# Tuning a nanobody against a DUF1659 protein

The target is a small DUF1659 domain-containing protein from Bacillales, and the sequence used here may be one domain of it. The binding site consists mostly of strands, with an adjoining loop and part of a helix. The binder is a 118-residue nanobody. All structures and binding effects described here are predicted by computer, not measured in a laboratory.

Target sequence: MAQAVLTGSKLRLVFQVGMDEEGKPILKSKTFNNIKMESTTDQLFQAATAISSLTNGMLNNLERNDSSEILAE

Starting nanobody: QVQLVEYGGGSVQAGGYLRLSCVASGSISSFGAMGWYRQAPGKERELVASINRYYQIKYADSVKGRFTISRDNAKNTVYLQMNSLKPEDTAVYYCAAFASPYDNKSYWGQGTQVTVSS

Computed backbone of the complex, before any changes:
């Protein structure tokens, strides 16, 4: 059976920082590489909330991106 | 294709209150943020209150302590409770919804007039 081994985790925050002349949102993202792979969703949410309190933007989206290696057996 | 319709606008005396509702034609749970904007004649549209999918809220300084935004995902509705209204709150109030970054769409209602007499 092939196995997947988690090799990396990233946390991406997307903020709405304004609107353009057409009323569309202006979005900015910040990605944190090398997040501890054992981090829980609650821990990541608490971290994102703290970061959001330091900026004028409104958090629009929060993502965890995981990378895995596929191994035989 | 989400349509937004505002309800609850009208005329009140200073010190009064109004409650605005924004009803969406579809689910609002996946939008990144929803909020209320207002535009008075001759002025630029400004943010009044915003609430994101995580229930985090921002208010314009001019309305803090007087206005309260809330959302009810089951009813696809966002509310704005406006208390202690002042003549300076007179404007057209627009509901807006902003999709996730993967969609980059914005949706706007037609606006509802709020008039506060001194």
């Amino acid at each position: 059976m092939a196995q997947a081994v988690l090799t990396g985790s990233k946390l991406r925050l997307v903020f709405q920082v304004g609107m353009d002349e057409e009323g569309k949102p202006i979005l900015k993202s910040k990605t944190f590489n090398n997040i501890k792979m054992e981090s829980t969703t609650d821990q990541l949410f608490q971290a994102a909330t703290a970061i959001s309190s330091l900026t004028n933007g409104m958090l629009n989206n929060l993502e965890r991106n995981d990378s895995s290696e596929i191994l035989a057996e | 294709q989400v349509q937004l319709v505002e309800y609850g606008g009208g005329s009140v005396q200073a010190g009064g209150y109004l409650r605005l509702s924004c009803v969406a034609s579809g689910s609002i749970s996946s939008f990144g943020a929803m909020g209320w904007y207002r535009q008075a004649p001759g002025k630029e549209r400004e943010l009044v209150a915003s609430i994101n999918r995580y229930y985090q809220i921002k208010y314009a300084d001019s309305v803090k302590g007087r206005f309260t935004i809330s959302r009810d995902n089951a009813k696809n509705t966002v509310y704005l409770q406006m208390n202690s209204l002042k003549p300076e709150d007179t404007a057209v109030y627009y509901c807006a919804a902003f999709a996730s970054p993967y969609d980059n769409k914005s949706y706007w209602g037609q606006g509802t007039q709020v008039t506060v007499s001194s």

Residues are numbered sequentially along each chain, without an antibody numbering scheme. At the start, the binder's CDR2 loop lies against target residues including Met58 and Leu59, while CDR3 reaches from Gln16 and Pro25 to Glu63. Each mutant is built from, and compared with, the best design so far, called the parent.

## 1. Y102K

When Y102K is modeled, the stability of the complex is essentially unaffected. In CDR3, Tyr102 packs against and hydrogen-bonds to the target's Glu63. Lysine could pair with that acid but makes no lasting contact. Elsewhere, the binder's Pro101 gains packing on target Leu27 and Asn60, while its Trp108 loses a hydrogen bond to the target's Gly23 backbone. The parent stays.

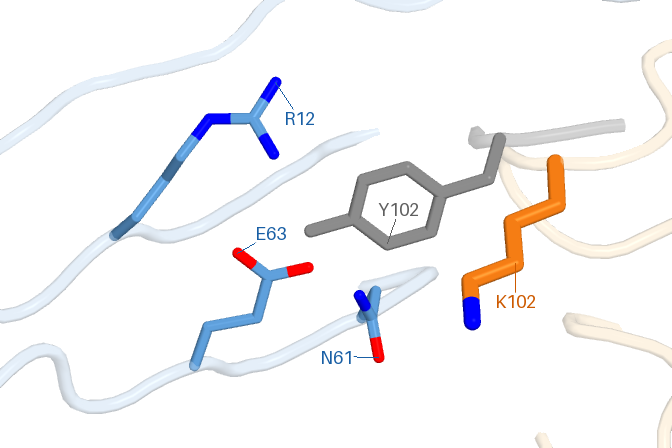
Y102K near the target's Arg12, Asn61 and Glu63, with the old side chain gray, the new one orange and target residues blue. Here and below, any dashes link polar atoms that lie close in one sampled model; the text follows the consensus of the predictions, so the two can differ.

## 2. G32A and S106A

With G32A and S106A, the binder may well bind the target more avidly. In CDR1, Gly32 only skims the target, whereas alanine's methyl group packs on target Asn60. In CDR3, Ala106 gives up serine's hydrogen bond to the target's Gly23 backbone. The binder also loses Phe98's packing on Met19 and Ala99's backbone bond to Asn60. The new packing may outweigh these losses, but neither edit is tested alone. Both pass into the new parent.

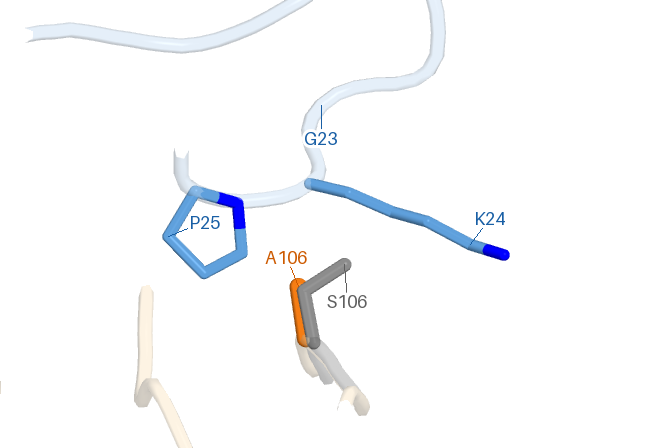
S106A beside the target's Gly23, Lys24 and Pro25.

## 3. N52L and K58N

N52L and K58N together are expected to lower affinity for the target sharply. In the parent, both CDR2 residues pack on the target's Met58. Asn52 also hydrogen-bonds to the backbone of target Leu59, and Lys58 to that of Thr55. Leucine cannot form such a bond, and asparagine has less reach than lysine. The mutant has no reliable docked position, so these explanations are tentative and the blame cannot be divided. Both edits are dropped.

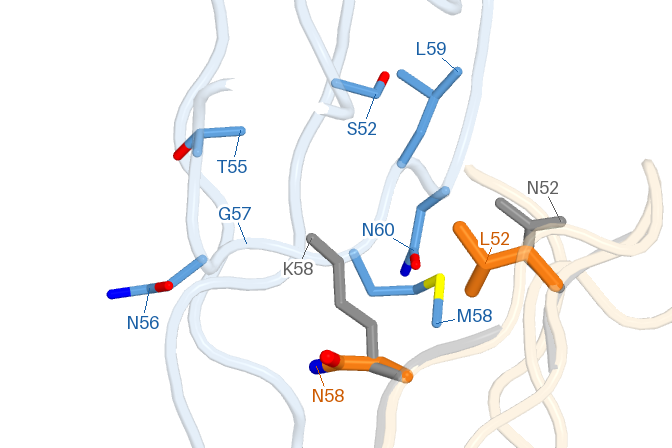
K58N and N52L overlaid on the parent's pose, with the target's Ser52 and Thr55 through Asn60.

## 4. N52T

When N52T is modeled alone, the complex is destabilized, and its arrangement is again uncertain. Threonine is small and polar, but it branches close to the backbone, and its hydroxyl reaches less far than asparagine's amide. It may therefore be unable to combine packing on the target's Met58 with a bond to the Leu59 backbone. The parent keeps Asn52.

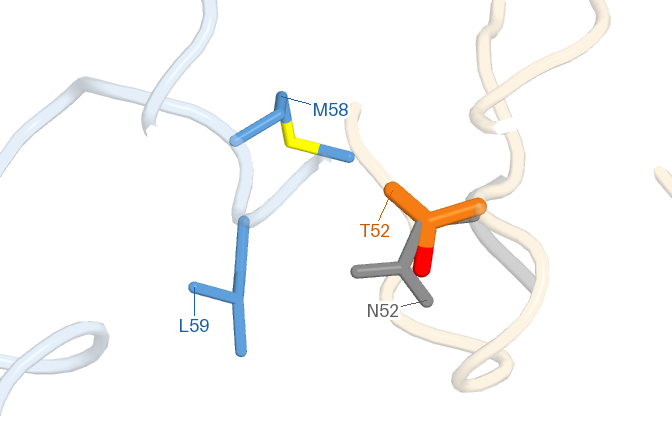
N52T next to the target's Met58 and Leu59.

## 5. A33I

With A33I, the binder is predicted to hold the target more tightly. Ala33 in CDR1 hardly reaches target Met58 and Asn60. The larger isoleucine packs on both and on Gln16, and the binder's Ala99 regains its backbone bond to Asn60. Isoleucine probably fills space that alanine leaves empty. Even polar residues such as glutamine have carbon atoms against which a hydrophobic side chain can rest. This mutant becomes the parent.

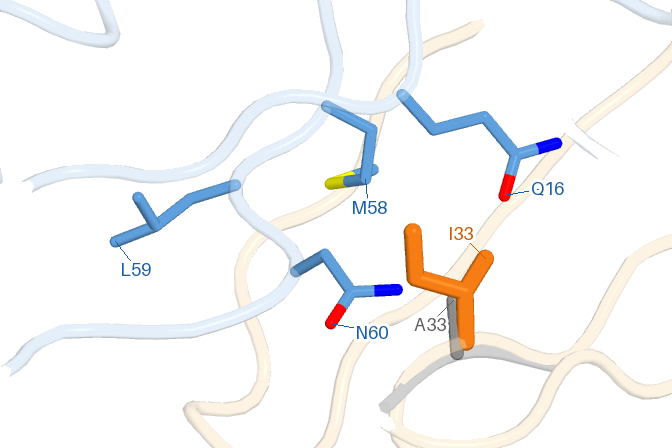
A33I among the target's Gln16, Met58, Leu59 and Asn60.

## 6. Y102T

Y102T in the binder is expected to leave affinity for the target intact. The short threonine keeps neither tyrosine's hydrogen bond nor its packing with target Glu63, and finds no stable substitute. As with lysine, the lack of a penalty suggests that this contact contributes little. The parent is unchanged.

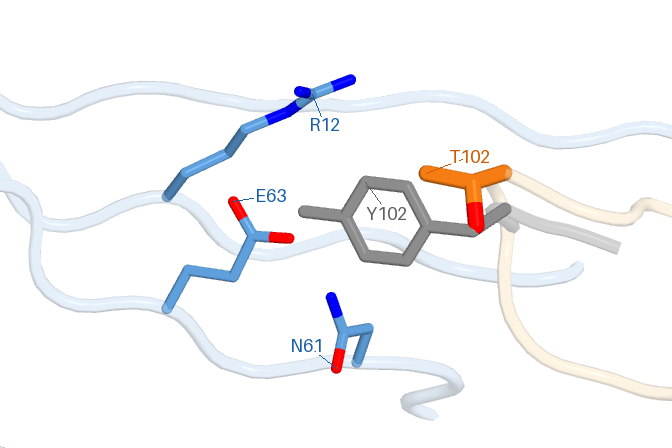
Y102T with the target's Arg12, Asn61 and Glu63.

## 7. S50D and I57P

When S50D and I57P are modeled, the complex is about as stable as before. Both original CDR2 residues merely brush the target's Met58. Asp50 now packs on it, while Pro57 remains marginal. A charged carboxylate is a poor match for methionine, which may limit the value of that contact, although the edits could also offset each other. Neither is kept.

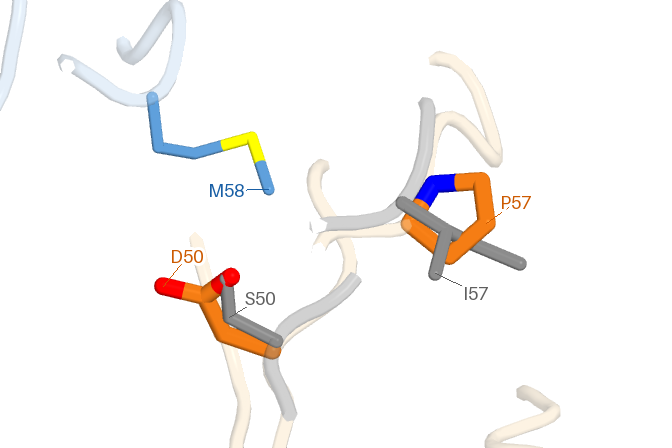
S50D and I57P around the target's Met58.

## 8. S100L

With S100L, the binder may well bind just as before. Ser100 in CDR3 grazes the target's Asn60, and leucine does little more, grazing Asn60 and Asn61. The added hydrophobic bulk seems to find nothing to fill. The binder's Tyr102 also lets go of target Glu63, without an evident cost. Ser100 stays in the parent.

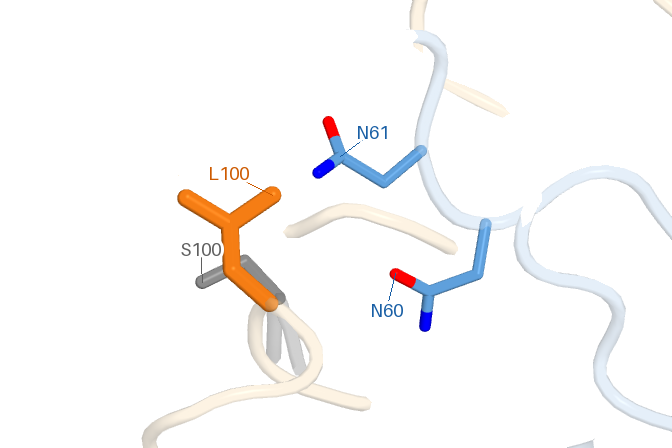
S100L beside the target's Asn60 and Asn61.

## 9. N104R

N104R is expected to make little difference to affinity. Asn104 in CDR3 sits at the fringe of the interface, only just meeting the target's Pro25 and Leu27, and arginine does the same. These nonpolar neighbors offer no partner for a positive charge. The edit is set aside.

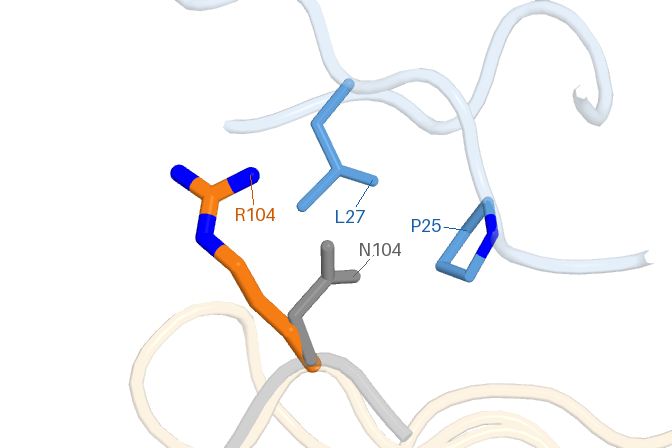
N104R near the target's Pro25 and Leu27.

## 10. N52Y

When N52Y is modeled, the complex is strongly destabilized, and no convincing binding arrangement emerges. The aromatic ring may be too large for the place where the binder's Asn52 meets target Met58 and Leu59. Since the much smaller threonine also does worse, the broader inference is that this position needs asparagine's particular shape and hydrogen-bonding geometry. The parent stays.

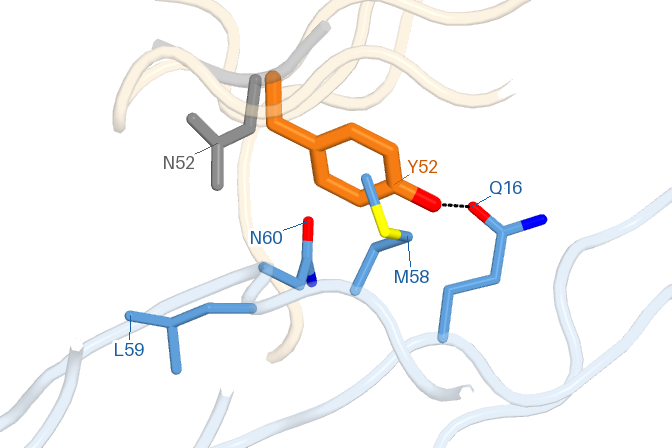
Position 52 of the binder with the N52Y edit, shown with the target's Gln16, Met58, Leu59 and Asn60.

## 11. S50L, K58G and N104E

With S50L, K58G and N104E, predicted binding is much the same. Leu50 gains packing on the target's Met58. Glycine at binder position 58 gives up lysine's bond to the target's Thr55 backbone and nearly all its packing along Asn56, Gly57 and Met58. Glu104 has no persistent contact.

Leucine may compensate for the missing lysine, or the lysine may matter less than its contacts suggest. Either way, Lys58 is replaceable in this setting, which points toward N52L as the likelier problem in mutant 3. None of these edits is retained.

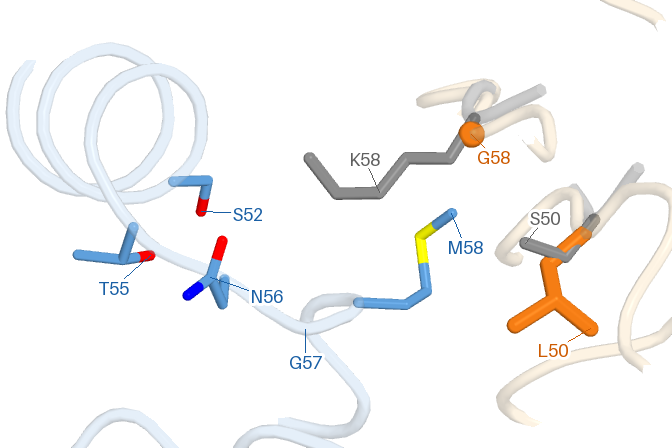
K58G and S50L with the target's Ser52, Thr55, Asn56, Gly57 and Met58.

## 12. Y102D

Y102D is expected to leave affinity roughly where it is. It replaces tyrosine's contacts with a negative charge close to the target's Glu63, also negative. Repulsion might be anticipated, yet no clear penalty appears. Positive, neutral and negative replacements all fare alike, perhaps because water can surround this position. The parent keeps Tyr102.

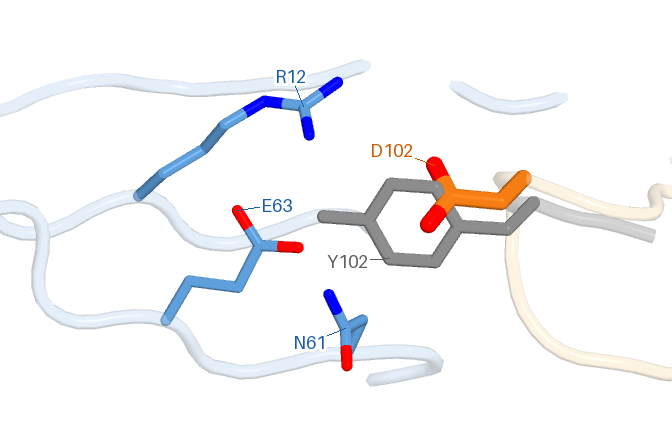
Y102D near the target's Arg12, Asn61 and Glu63.

## 13. I57L

When I57L is modeled, the complex is neither noticeably strengthened nor weakened. Isoleucine and leucine both make only glancing contact with the target's Met58. Moving the branch of a side chain that is hardly engaged probably changes little at the interface. The edit is not adopted.

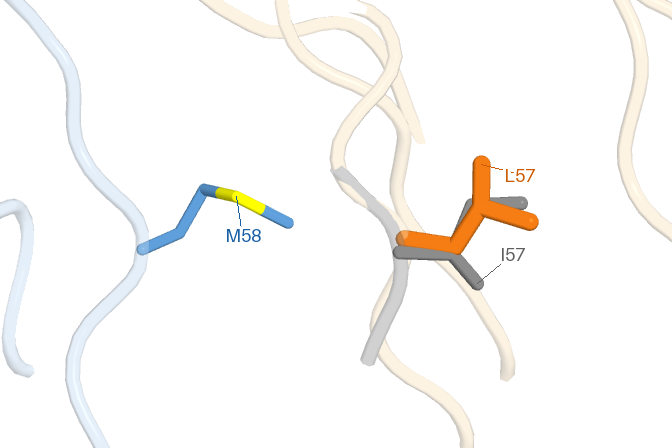
I57L beside the target's Met58.

## 14. I51G, A99T and S100N

With I51G, A99T and S100N, the binder may well grip the target more firmly. The edited residues' own contacts do not explain why. Gly51 in CDR2 remains peripheral to target Met58. In CDR3, Thr99 keeps alanine's backbone bond to Asn60, and Asn100 only skims Asn60 and Asn61.

The visible gain is at the binder's unedited Tyr54, which adds packing on target Asn61 and Leu62. The loops may settle into a better fit, but no single edit can be credited. All three enter the new parent.

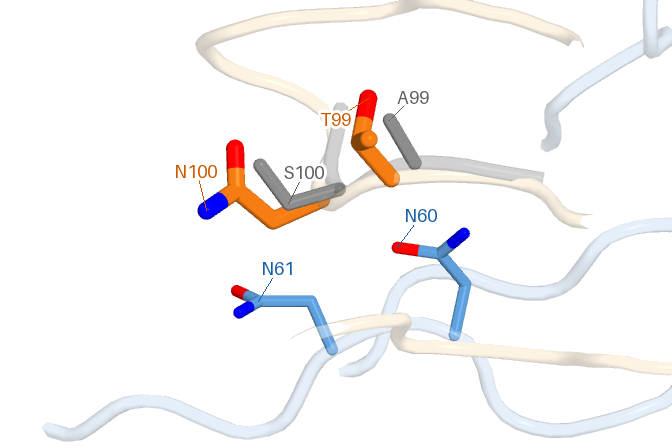
A99T and S100N alongside the target's Asn60 and Asn61.

## 15. I33A

The reversion I33A is expected to lower affinity for the target. Isoleucine's packing on target Gln16, Met58 and Asn60 shrinks to a faint touch on Met58. The binder's Arg53 gains hydrogen bonds to Asn61 and the Asn60 backbone, but these apparently do not compensate. Adding isoleucine and removing it thus tell the same story in different parents. Ile33 stays.

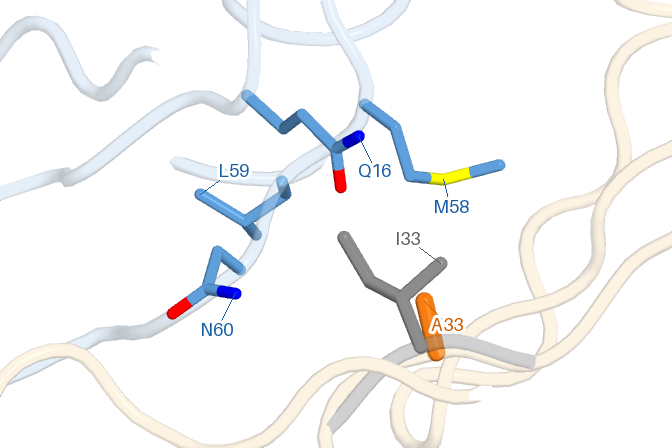
I33A with the target's Gln16, Met58, Leu59 and Asn60.

## 16. S50M, F98V and N100R

When S50M, F98V and N100R are modeled, the complex shows no clear change in stability. Met50 packs on the target's Met58. The smaller Val98 keeps phenylalanine's contact with Pro25 but loses Gln16, and Arg100 scarcely meets Asn60. Elsewhere in the binder, framework Tyr37 bonds to Gln16, Arg53 bonds to Asn60 and Asn61, and Tyr102 releases Glu63. Gains and losses may balance, and the parent is retained.

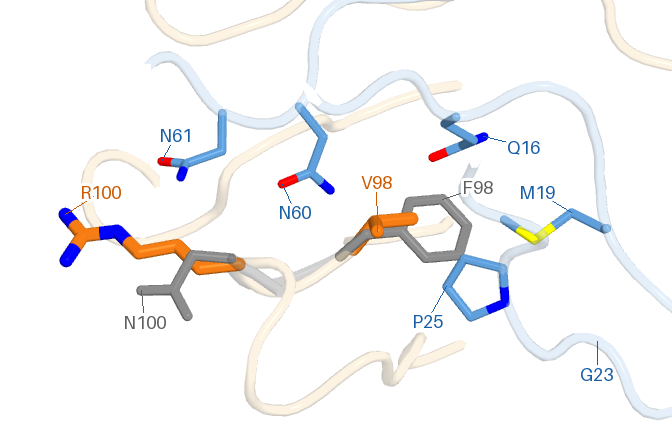
F98V and N100R with the target's Gln16, Met19, Gly23, Pro25, Asn60 and Asn61.

## 17. G51I, Q56L and P101V

With G51I, Q56L and P101V, the binder is predicted to bind about as well as the parent. The restored Ile51 is as peripheral as glycine. In CDR2, Leu56 packs on target Leu59, which glutamine only brushes. In CDR3, Val101 keeps proline's packing on Val14 and Asn61, adds Leu27, and trades packing on Asn60 for a backbone hydrogen bond.

Meanwhile, the binder's Tyr54 loses packing on Asn61, and its Lys58 leaves target Asn56 and Gly57 while gaining a bond to the target's Ser52 backbone. Contacts seem to be redistributed with no net benefit, and the edits are dropped.

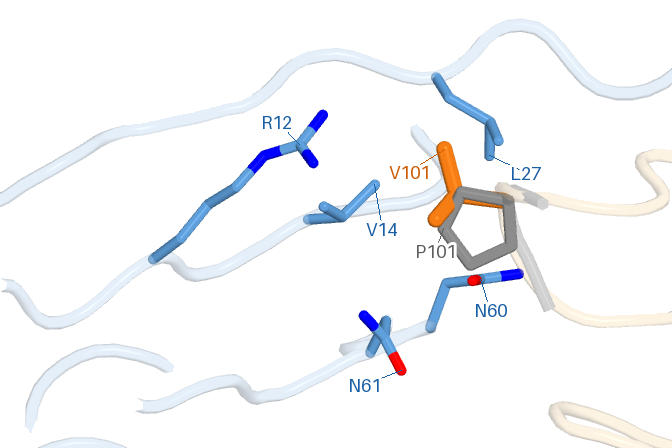
P101V among the target's Arg12, Val14, Leu27, Asn60 and Asn61.

## What this target wants from a binder

The best design is mutant 14, carrying G32A, A33I, I51G, A99T, S100N and S106A. It is predicted to bind far better than the starting nanobody, with moderate confidence in the modeled interface.

Final nanobody: QVQLVEYGGGSVQAGGYLRLSCVASGSISSFAIMGWYRQAPGKERELVASGNRYYQIKYADSVKGRFTISRDNAKNTVYLQMNSLKPEDTAVYYCAAFTNPYDNKAYWGQGTQVTVSS

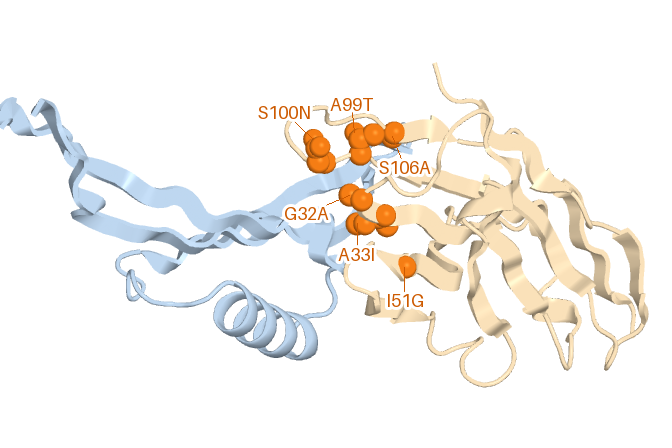
The final complex, with the target pale blue, the binder pale orange and side chains that differ from the start as orange spheres.

The predictions favor a close fit along the target strand from Met58 to Leu62. The best-supported choices are a bulky hydrophobic isoleucine at binder position 33, covering target Gln16, Met58 and Asn60, and asparagine at position 52, bonding to the Leu59 backbone. Avoid shrinking the former to alanine or replacing the latter with threonine, tyrosine or, probably, leucine.

Around this core, the models place the binder's small Ala32 and the Thr99 backbone against Asn60, the aromatic Tyr54 against Phe45, Leu59, Asn61 and Leu62, and the nonpolar Pro101 against Val14. The binder's aromatic Tyr37, Phe98 and Trp108 cover the target patch spanning Gln16 to Pro25. These are reasonable features to keep, though none is tested alone.

The predictions offer little reason to pursue Glu63 from position 102, add charge at 104, or enlarge residues 50 and 100. They favor filling space beside the target's Met58 and Asn60 while preserving Asn52's hydrogen bond to the strand.